Engineer: One asparagine on the target sits right where the antibody's heavy and light chains meet. The target is an ArnR1-like winged helix-turn-helix domain-containing protein from Thermocladium, and the binder is an Fv.

Target sequence: MRDSKKKRSRIEIIADILKYLDNNGCSRPTRMSTALNLSYDKLMDYVKELAAKGMIETNIEGICITSRGLQFLREYIRWSSFAKSFGIDI

Starting design: VH: EVKLEESGGGLVQPGGSMKLSCVASGFDASLYPMNWVRQSPEKGLDWVAEITKIARKLVTHYAESVKGRFTISRDDSKNSVYLQMNNLRPEDTGIYYCTPFSSALDYWGQGTLVTVSA VL: DVVMTQTPLSLPVSLGDQASISCRSSQSLLNSNGNTRLHWFLQKPGQSPKLLIYKVSNRASGVPERFSGSGSGTDFTLKISRVEAEDLGVYFCSQKYPNTRTFGGGTKLEIK

Here is the predicted structure of the unmutated complex.
Amino acid sequence: MRDSKKKRSRIEIIADILKYLDNNGCSRPTRMSTALNLSYDKLMDYVKELAAKGMIETNIEGICITSRGLQFLREYIRWSSFAKSFGIDI
Amino acid sequence: EVKLEESGGGLVQPGGSMKLSCVASGFDASLYPMNWVRQSPEKGLDWVAEITKIARKLVTHYAESVKGRFTISRDDSKNSVYLQMNNLRPEDTGIYYCTPFSSALDYWGQGTLVTVSA
Amino acid sequence: DVVMTQTPLSLPVSLGDQASISCRSSQSLLNSNGNTRLHWFLQKPGQSPKLLIYKVSNRASGVPERFSGSGSGTDFTLKISRVEAEDLGVYFCSQKYPNTRTFGGGTKLEIK
């Protein structure tokens, strides 16, 4: 069930990208674009930003999550769970 | 503290059905993939099914040995994951664990025993 | 599917010994940046599995330095430099590839 008609926040999209990569391993942009419901151009904007922050990297196998990306995802889950206990969805 | 509690196991005859439940506490299970993994003395650990939410869309995956017979589902309002098992076979016997099965989130329940025997 | 083959099935040791457990995959798990998703779990008697090593060589939180993992491609090894009583149990390797997750058959570490 979809949560609302409001488009995803930036942090929700970043979390979806990192969750996808953690669950699927190094991945190619075309499969990611479809799975993440992002246009190719929009996805690649996020990829550029996350790579610059060291949260992902790109290589011959595709787009890959790093240890720094995993750390961010872990903290995001903790924070979102805390916020939800107050009735706030991130 | 993080806890995962599986329930619903028991004895069932071949061809029967059973529904397992997993209740999470201490974290929001809707934020990460959740898995069923089973264990028997004969086969060891054996992944069964996964449910995740990506881009607000539910995605499920199943081990080939259970496709068409098992259905994973979730109820985010109860922070719970379920496994509906139909047409059970003796080889489905084992302890069923609920887990994110992730290096980011290494939590496992204590498991619930399913015995499929004539 | 990727088949994970562990050897030995049983590894009797004396306390203080070094132990070495092998895991071999039927397909290469090689990955260019340390994202080889080969993990090691320990299951102590009466308990659920617990993560020891993730992505070949990274120790999980709280795991002692006497545990180390290594390998690449199809061949992976878990070593315990000095076995302690708390290390006894069954060790499993696992791999997590897109849409498939498989485990090795397990290695029981036990006292001689």
């Amino acid at each position: 069930m979809r949560d609302s008609k409001k488009k995803r926040s930036r942090i929700e999209i970043i979390a979806d990208i990192l969750k996808y990569l953690d669950n699927n391993g190094c991945s190619r942009p075309t499969r990611m674009s479809t799975a993440l419901n992002l246009s190719y151009d929009k996805l690649m904007d996020y990829v550029k930003e996350l790579a610059a922050k060291g949260m992902i990297e790109t290589n011959i196998e595709g787009i890959c999550i790093t240890s720094r990306g995993l750390q961010f995802l872990r903290e995001y889950i903790r924070w979102s769970s805390f916020a939800k206990s107050f009735g706030i969805d991130i | 503290e993080v806890k995962l509690e599986e329930s619903g196991g028991g004895l069932v005859q071949p061809g029967g059905s059973m529904k397992l439940s997993c209740v999470a506490s201490g974290f929001d299970a809707s934020l990460y993939p959740m898995n069923w993994v089973r264990q028997s003395p004969e086969k060891g650990l054996d992944w069964v099914a996964e449910i995740t939410k990506i881009a607000r869309k539910l995605v499920t995956h199943y081990a080939e040995s259970v496709k068409g017979r098992f259905t994973i589902s979730r109820d985010d309002s109860k922070n719970s994951v379920y496994l509906q098992m139909n047409n059970l076979r003796p080889e489905d016997t084992g302890i069923y664990y609920c887990t994110p099965f992730s290096s980011a989130l290494d939590y496992w329940g204590q498991g619930t025993l399913v015995t499929v025997s004539a | 599917d990727v088949v994970m083959t562990q050897t030995p099935l049983s590894l009797p040791v004396s306390l203080g010994d070094q132990a070495s457990i092998s895991c071999r995959s039927s397909q290469s798990l090689l990955n260019s940046n340390g994202n080889t998703r080969l993990h090691w779990f320990l299951q102590k008697p009466g308990q659920s599995p617990k993560l020891l090593i993730y992505k070949v060589s990274n120790r999980a939180s709280g795991v002692p330095e006497r545990f180390s993992g290594s390998g690449s491609g199809t061949d992976f090894t878990l070593k315990i430099s000095r076995v302690e009583a708390e290390d006894l149990g069954v060790y499993f390797c696992s791999q997590k590839y897109p849409n498939t997750r498989t485990f090795g058959g397990g290695t029981k570490l036990e006292i001689k």

How does that asparagine fit into the site?

Analyst: It is Asn23, on a helix that also carries Asp16, Lys19 and Asp22. A second helical stretch runs from Leu70 to Lys84. Binder residues take H: for heavy or L: for light, target residues have no prefix, and numbering is sequential along each chain. All the structures and binding effects here come from a prediction model, not from laboratory measurement.

Engineer: What does L:Ser32→Phe, in CDR-L1, do?

Analyst: Predicted binding is essentially unchanged. The serine's backbone hydrogen bond to Glu61 gives way to a ring resting against Arg28, apparently an even trade. The starting sequence remains the working design.

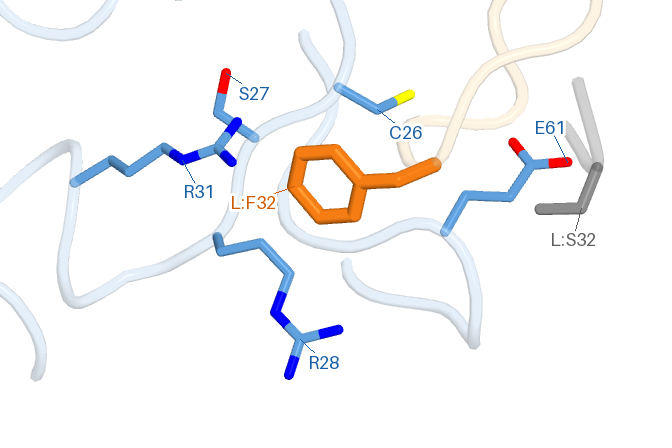
L:Ser32→Phe near Arg28 and Glu61, with the old binder laid onto the new pose, the old side chain gray, the new one orange and target residues blue. The close-ups each come from a single predicted structure, whose polar contacts are dashed; some don't hold up in repeat predictions, and the text doesn't count them.

Engineer: And H:Pro33→Asn in CDR-H1, with H:Arg56→Gly in CDR-H2?

Analyst: The calculation strongly disfavors the pair, so it is dropped. The proline lies against Asn23, while the arginine forms a salt bridge with Glu12, leans on Arg8 and hydrogen-bonds to the Ser4 and Lys6 backbone. The variant has no reliable pose, and either loss could be responsible.

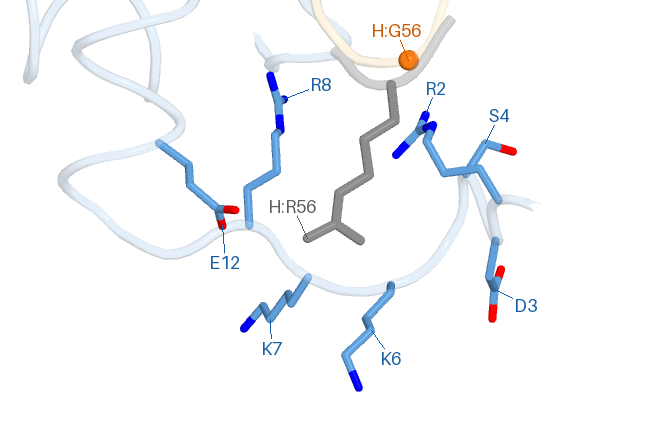
H:Arg56→Gly with Ser4, Lys6, Arg8 and Glu12.

Engineer: What about H:Ser103→Arg in CDR-H3, together with L:Asn35→Ala in CDR-L1?

Analyst: This is a better predicted binder and becomes the working design. The serine only grazes Asp22, Leu70 and Arg74, whereas arginine settles against Leu70, plausibly using its long aliphatic stem. The alanine gives up a hydrogen bond to the Ile65 backbone and most of the contact with Cys26. H:Asp28 also gains a backbone hydrogen bond with Ile77. Neither mutation can be credited alone.

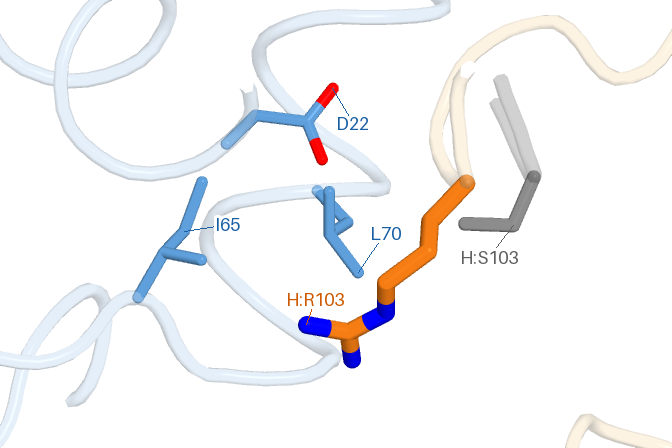
H:Ser103→Arg with Asp22, Ile65 and Leu70.

Engineer: How do H:Glu50→Gln and H:Lys53→Glu fare in CDR-H2?

Analyst: Predicted binding is sharply reduced, and neither is kept. In the working design, the glutamate just brushes Asn23 and the lysine's backbone bonds to Lys19. The variant cannot be placed with confidence. A new negative charge near Asp16 might be unwelcome, but that is only an inference.

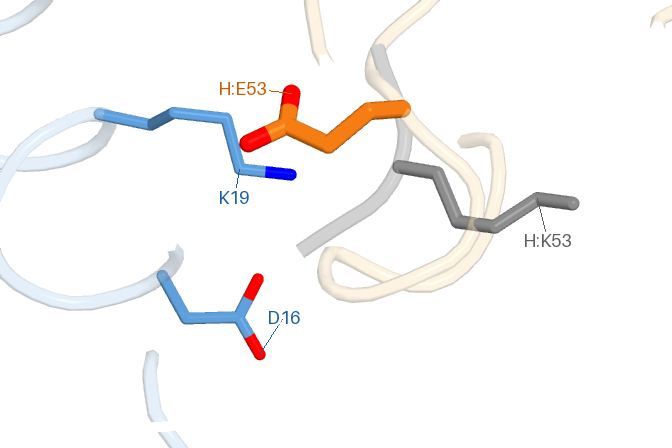
H:Lys53→Glu laid onto the earlier design's pose, with Asp16 and Lys19.

Engineer: Suppose H:Tyr32→Asp, in CDR-H1, is combined with H:Arg56→Gly?

Analyst: That variant underperforms in silico and is discarded. The tyrosine covers Lys19, Leu73 and Ile77 and hydrogen-bonds to Asp22, but aspartate keeps only Ile77. Glycine loses the arginine's hold around Glu12. Neighbors let go too: H:Leu31 and H:Leu54's predecessor H:Ile54 release Lys19, and H:Ala55 releases Asp16. The grip on that whole helix seems to loosen.

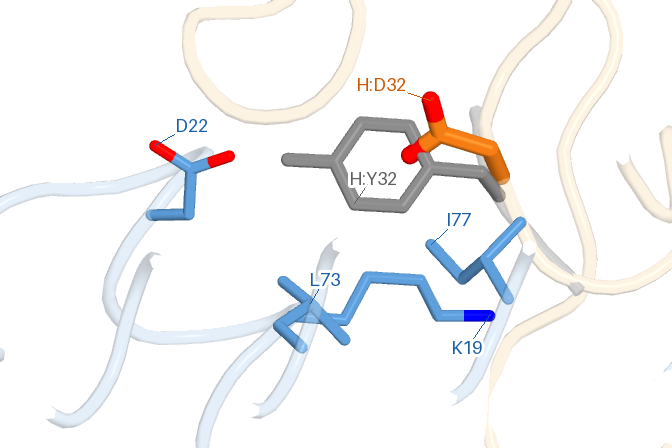
H:Tyr32→Asp with Lys19, Asp22, Leu73 and Ile77.

Engineer: What happens with H:Asp28→Lys, a charge reversal in CDR-H1?

Analyst: It is expected to hurt, so aspartate stays. The aspartate pairs with Lys84, hydrogen-bonds to Ser80 and makes the backbone bond with Ile77. Lysine still touches Ser80 and Ser81 and finds a salt bridge to Asp89, but loses those earlier bonds. A short acid appears to suit the spot beside Lys84 better.

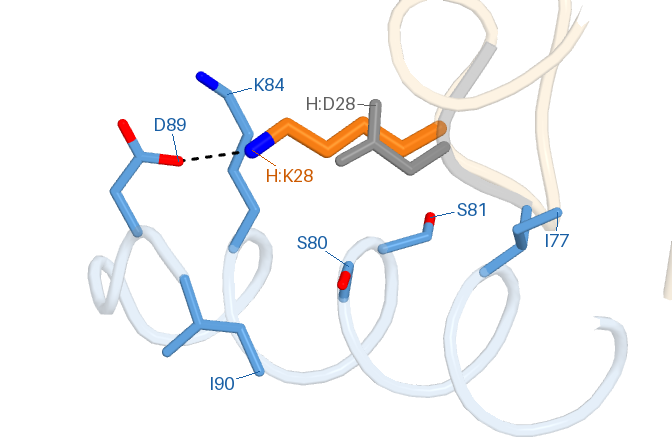
H:Asp28→Lys with Ile77, Ser80, Ser81, Lys84 and Asp89.

Engineer: And H:Ile54→Leu in CDR-H2, with L:Arg37→Gln in CDR-L1?

Analyst: Predicted binding is improved, and both join the working design. Isoleucine contacts Lys19, while leucine spreads across Asp16, Lys19, Tyr20, Ala35 and Leu36. Branching farther from the backbone may help it fit this partly hydrophobic patch. Glutamine preserves the arginine's hydrogen bonds to the Asn23 and Asn24 backbone without a charge. Their separate contributions are unknown.

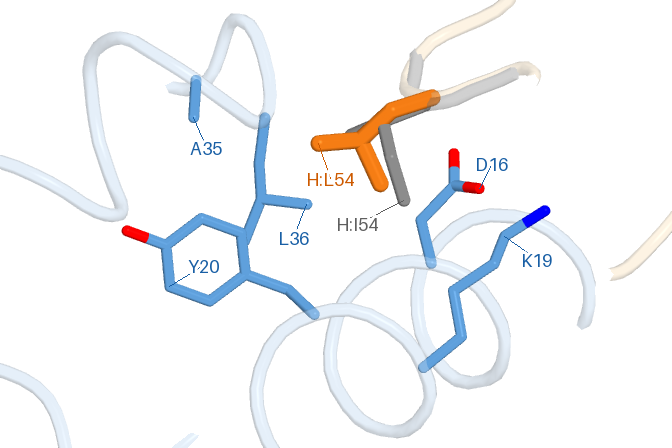
H:Ile54→Leu with Asp16, Lys19, Tyr20, Ala35 and Leu36.

Engineer: What comes of H:Tyr32→His plus H:Lys53→Gln?

Analyst: The result is a much poorer predicted binder, and it is set aside. Both original residues engage Lys19, the tyrosine by packing and the lysine through its backbone. Disturbing them together may unseat the loops, but no trustworthy pose emerges to show how.

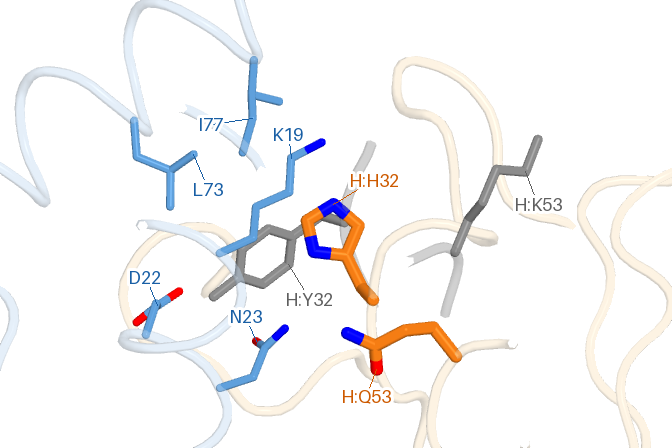
H:Tyr32→His and H:Lys53→Gln with Lys19, Asp22, Leu73 and Ile77.

Engineer: Does H:Phe27→Val, in CDR-H1, make a difference?

Analyst: The calculation shows no real preference, and phenylalanine is retained. Valine keeps the contact with Ile77 but falls short of Arg78, and H:Ala104 slips off Leu70. A smaller hydrophobic group seems sufficient here.

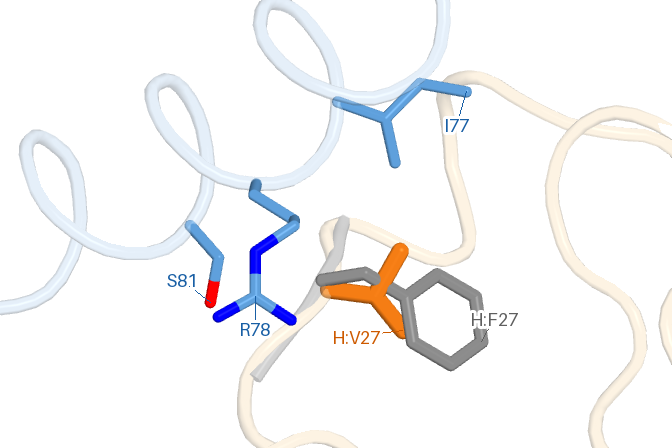
H:Phe27→Val with Ile77, Arg78 and Ser81.

Engineer: How about H:Arg56→Gln with H:Ser102→Thr in CDR-H3?

Analyst: They are expected to hurt badly, and the working design stands. The arginine bridges to Glu12, lies along Arg8 and bonds to the Lys6 and Lys7 backbone, while the serine hardly reaches Asp22. Neutral glutamine cannot form that salt bridge. Still, the variant's placement is uncertain, and threonine may contribute to the decline.

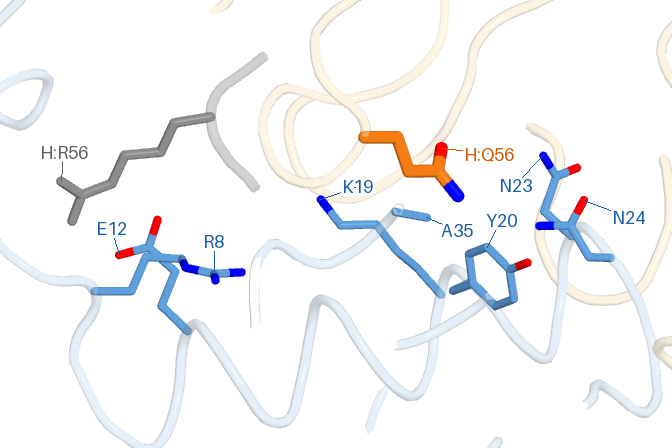
H:Arg56→Gln laid onto the earlier design's pose, with Arg8 and Glu12.

Engineer: What does H:Thr52→Trp do in CDR-H2?

Analyst: It outperforms the working design in silico and is carried forward. Threonine has no consistent contact with the target, whereas tryptophan lies against Lys19, Tyr20 and Asn23. Nearby, L:Lys96 trades a hydrogen bond to Asn23 for one to Asn24, and H:Ala104 leaves Leu70. This mutation comes alone, so the gain belongs to it, probably because the broad ring covers unused helix surface.

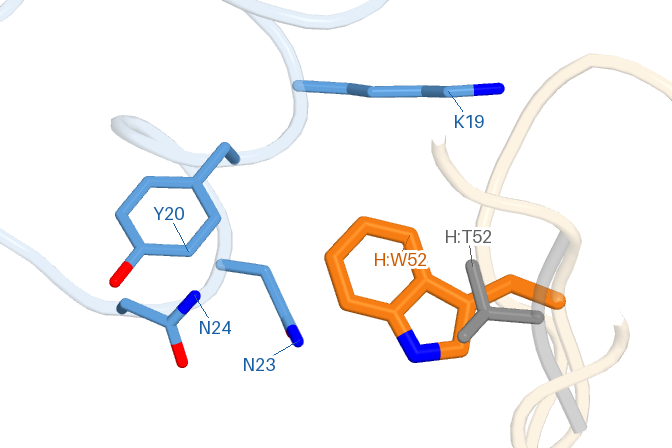
H:Thr52→Trp with Lys19, Tyr20, Asn23 and Asn24.

Engineer: And H:Gly26→Asp, in CDR-H1?

Analyst: Predicted binding stays level, so it is not adopted. Glycine skims Arg78 and Ser81, and aspartate adds a hydrogen bond to Arg78 through its backbone. H:Ser102 gains a bond to Asp22, while L:Asn33 comes away from Arg31. These shifts seem to cancel.

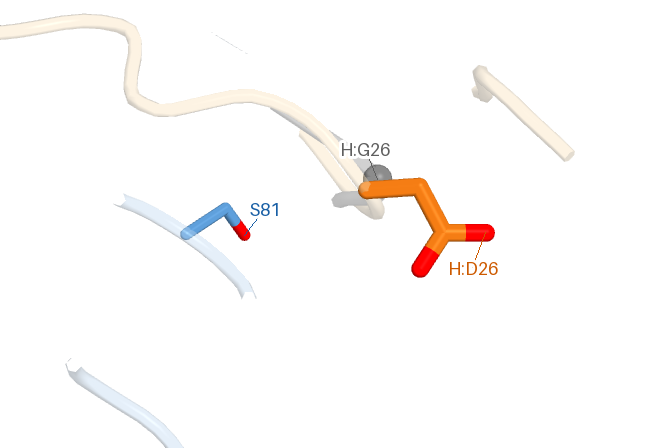
H:Gly26→Asp with Ser81.

Engineer: What if H:Phe27→Val is paired with L:Asn99→Asp in CDR-L3?

Analyst: The pair is neutral in the calculation and is left out. Valine again holds Ile77 and gives up Arg78. The asparagine has no lasting target contact, and aspartate only brushes Asn24, so the added charge has little to act on.

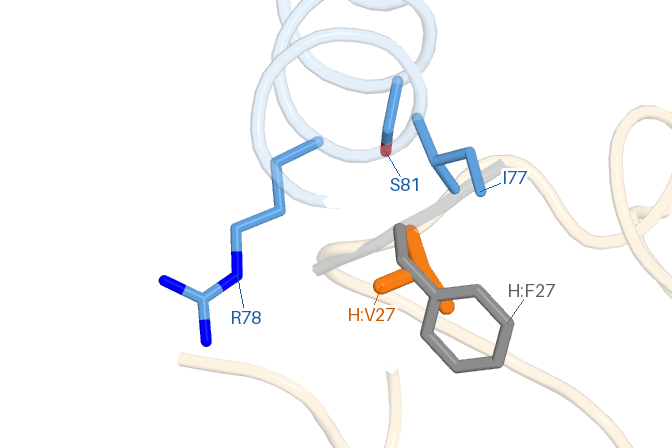
H:Phe27→Val with Ile77, Arg78 and Ser81.

Engineer: How do H:Lys53→Gly and L:Gln37→Tyr compare with the working design?

Analyst: Predicted binding is greatly reduced, so both are rejected. Glycine loses the backbone bond to Lys19, perhaps because the loop becomes more flexible. Tyrosine abandons the Asn23 and Asn24 backbone, instead resting on Gly25 and bonding to the Cys26 backbone. L:Asn33 also moves from Arg31 to Cys26. Both chains lose a hold on the central helix, and either could explain the drop.

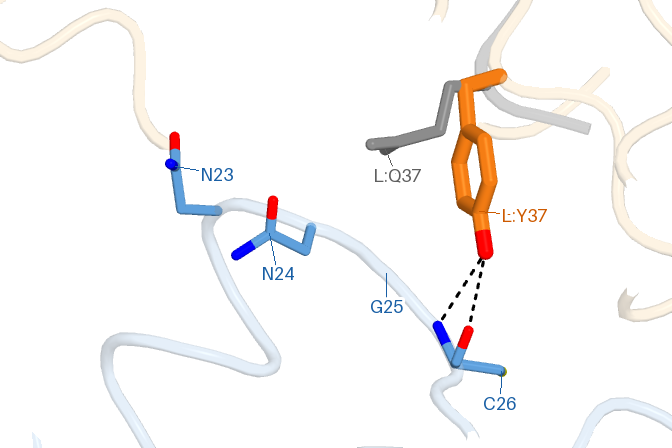
L:Gln37→Tyr with Asn23, Asn24, Gly25 and Cys26.

Engineer: What about H:Tyr107→Leu in CDR-H3, with L:Asn99→Leu?

Analyst: In silico it performs about the same, and nothing is carried forward. Neither position touches the target steadily, before or after. Elsewhere, H:Ser102 bonds to Asp22 and L:Lys96 to Asn23, while H:Leu105 loses Ile77, with no evident net effect.

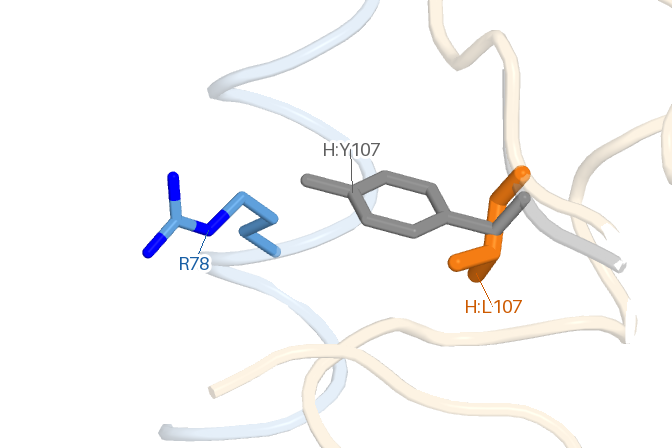
H:Tyr107→Leu with Arg78.

Engineer: And H:Leu31→Tyr in CDR-H1, alongside L:Lys96→Ala in CDR-L3?

Analyst: This variant is disfavored by the calculation and is not kept. Tyrosine retains the leucine's backbone bond to Lys19 and its contact with Tyr76, but exchanges Ile77 for Ala15. Alanine cannot replace the lysine's hydrogen bonds to Asn24 and the Asn23 backbone. H:Asp28 also loses its backbone bond with Ile77, so there are several possible causes.

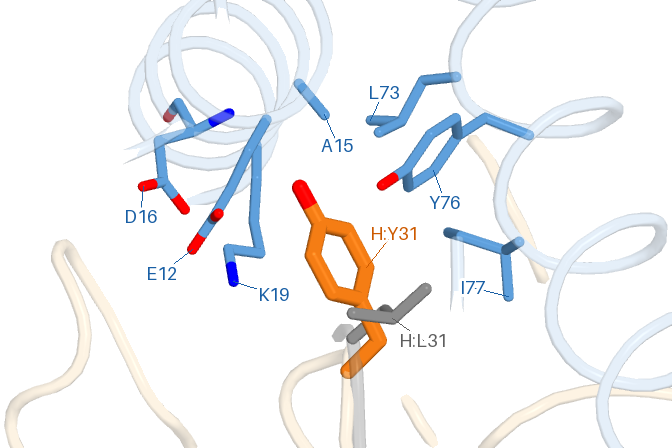
H:Leu31→Tyr with Ala15, Lys19, Tyr76 and Ile77.

Engineer: What does H:Tyr32→Val do by itself?

Analyst: It leaves predicted binding about where it is, and tyrosine stays. Valine keeps Ile77 but gives up Lys19, Asp22 and Leu73, and H:Leu31 loses its bond to Lys19. In possible compensation, H:Ser102 and the H:Arg103 backbone bond to Asp22, and H:Arg56 gains a salt bridge with Asp3. The ring thus looks dispensable in this design. The earlier aspartate and histidine variants may suffer from their polarity or from their partner mutations.

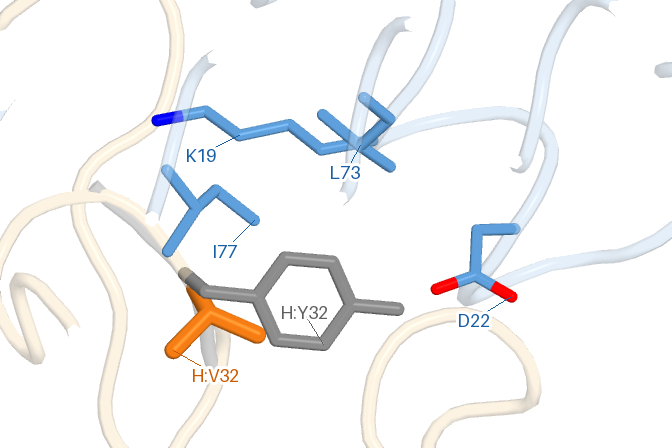
H:Tyr32→Val with Lys19, Asp22, Leu73 and Ile77.

Engineer: How does H:Leu54→Ile fare with H:Ala104→Gly in CDR-H3?

Analyst: It is a poorer predicted binder, and the working design is unaltered. Isoleucine keeps most of the leucine's patch but misses the target's Ala35. Glycine loses the backbone bond to Arg74, making only glancing contact there and at Leu70. L:Asn33 leaves Arg31, and new bonds from H:Ser102 to Asp22 and L:Lys96 to Asn23 apparently do not compensate. This fits a preference for leucine without isolating it.

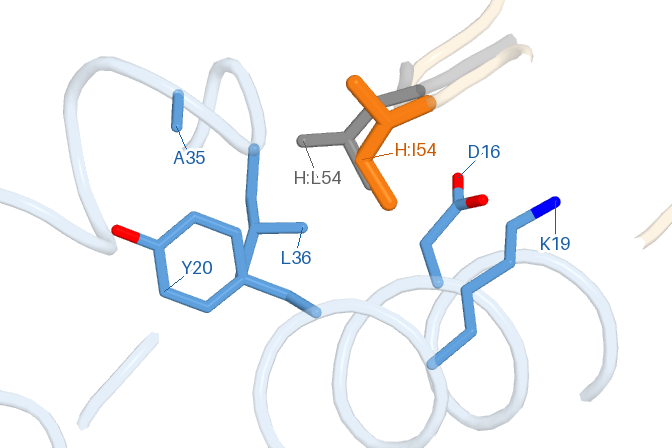
H:Leu54→Ile with Asp16, Lys19, Tyr20, Ala35 and Leu36.

Engineer: Which design comes out best overall?

Analyst: The one carrying H:Thr52→Trp, H:Ile54→Leu, H:Ser103→Arg, L:Asn35→Ala and L:Arg37→Gln. Its predicted binding is far better than the starting design's, and its interface is modelled with confidence.

Final design: VH: EVKLEESGGGLVQPGGSMKLSCVASGFDASLYPMNWVRQSPEKGLDWVAEIWKLARKLVTHYAESVKGRFTISRDDSKNSVYLQMNNLRPEDTGIYYCTPFSRALDYWGQGTLVTVSA VL: DVVMTQTPLSLPVSLGDQASISCRSSQSLLNSNGATQLHWFLQKPGQSPKLLIYKVSNRASGVPERFSGSGSGTDFTLKISRVEAEDLGVYFCSQKYPNTRTFGGGTKLEIK

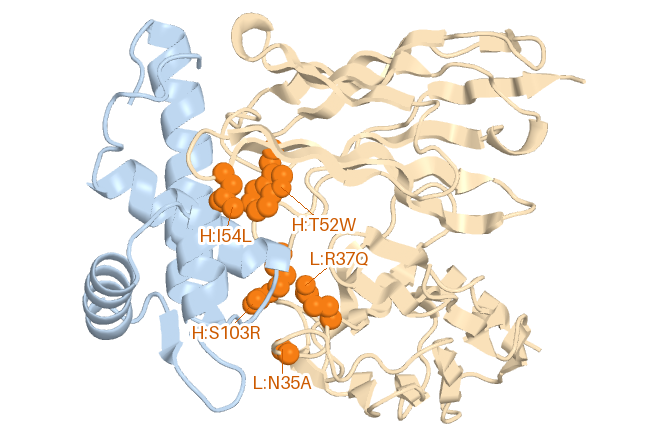
The whole final complex, with the target pale blue, the binder pale orange and side chains that differ from the start as orange spheres.

Engineer: So what does this target want from a binder?

Analyst: The predictions favor broad hydrophobic coverage around Lys19 and Tyr20, from a large aromatic at H:52 and a leucine at H:54 that also reaches Leu36. Around Asn23 and Asn24 they favor polar partners: H:Glu50, L:Gln37, L:Lys96 and L:Arg101. On the other helical stretch, Ile77 suits hydrophobic residues at H:27, H:31 and H:32, where valine is tolerated at either H:27 or H:32. H:Arg103 covers Leu70, and the H:Ala104 backbone holds Arg74. At the edges, the favored charges are complementary, with H:Asp28 against Lys84 and H:Arg56 against Glu12.

The calculations argue against a positive charge at H:28. They also caution against replacing H:Arg56 or H:Lys53, or stripping the hydrogen bonds around Asn23 and Asn24, though that evidence comes entirely from paired mutations. The substitutions tried at L:32, L:99, H:26 and H:107 offer no clear predicted gain.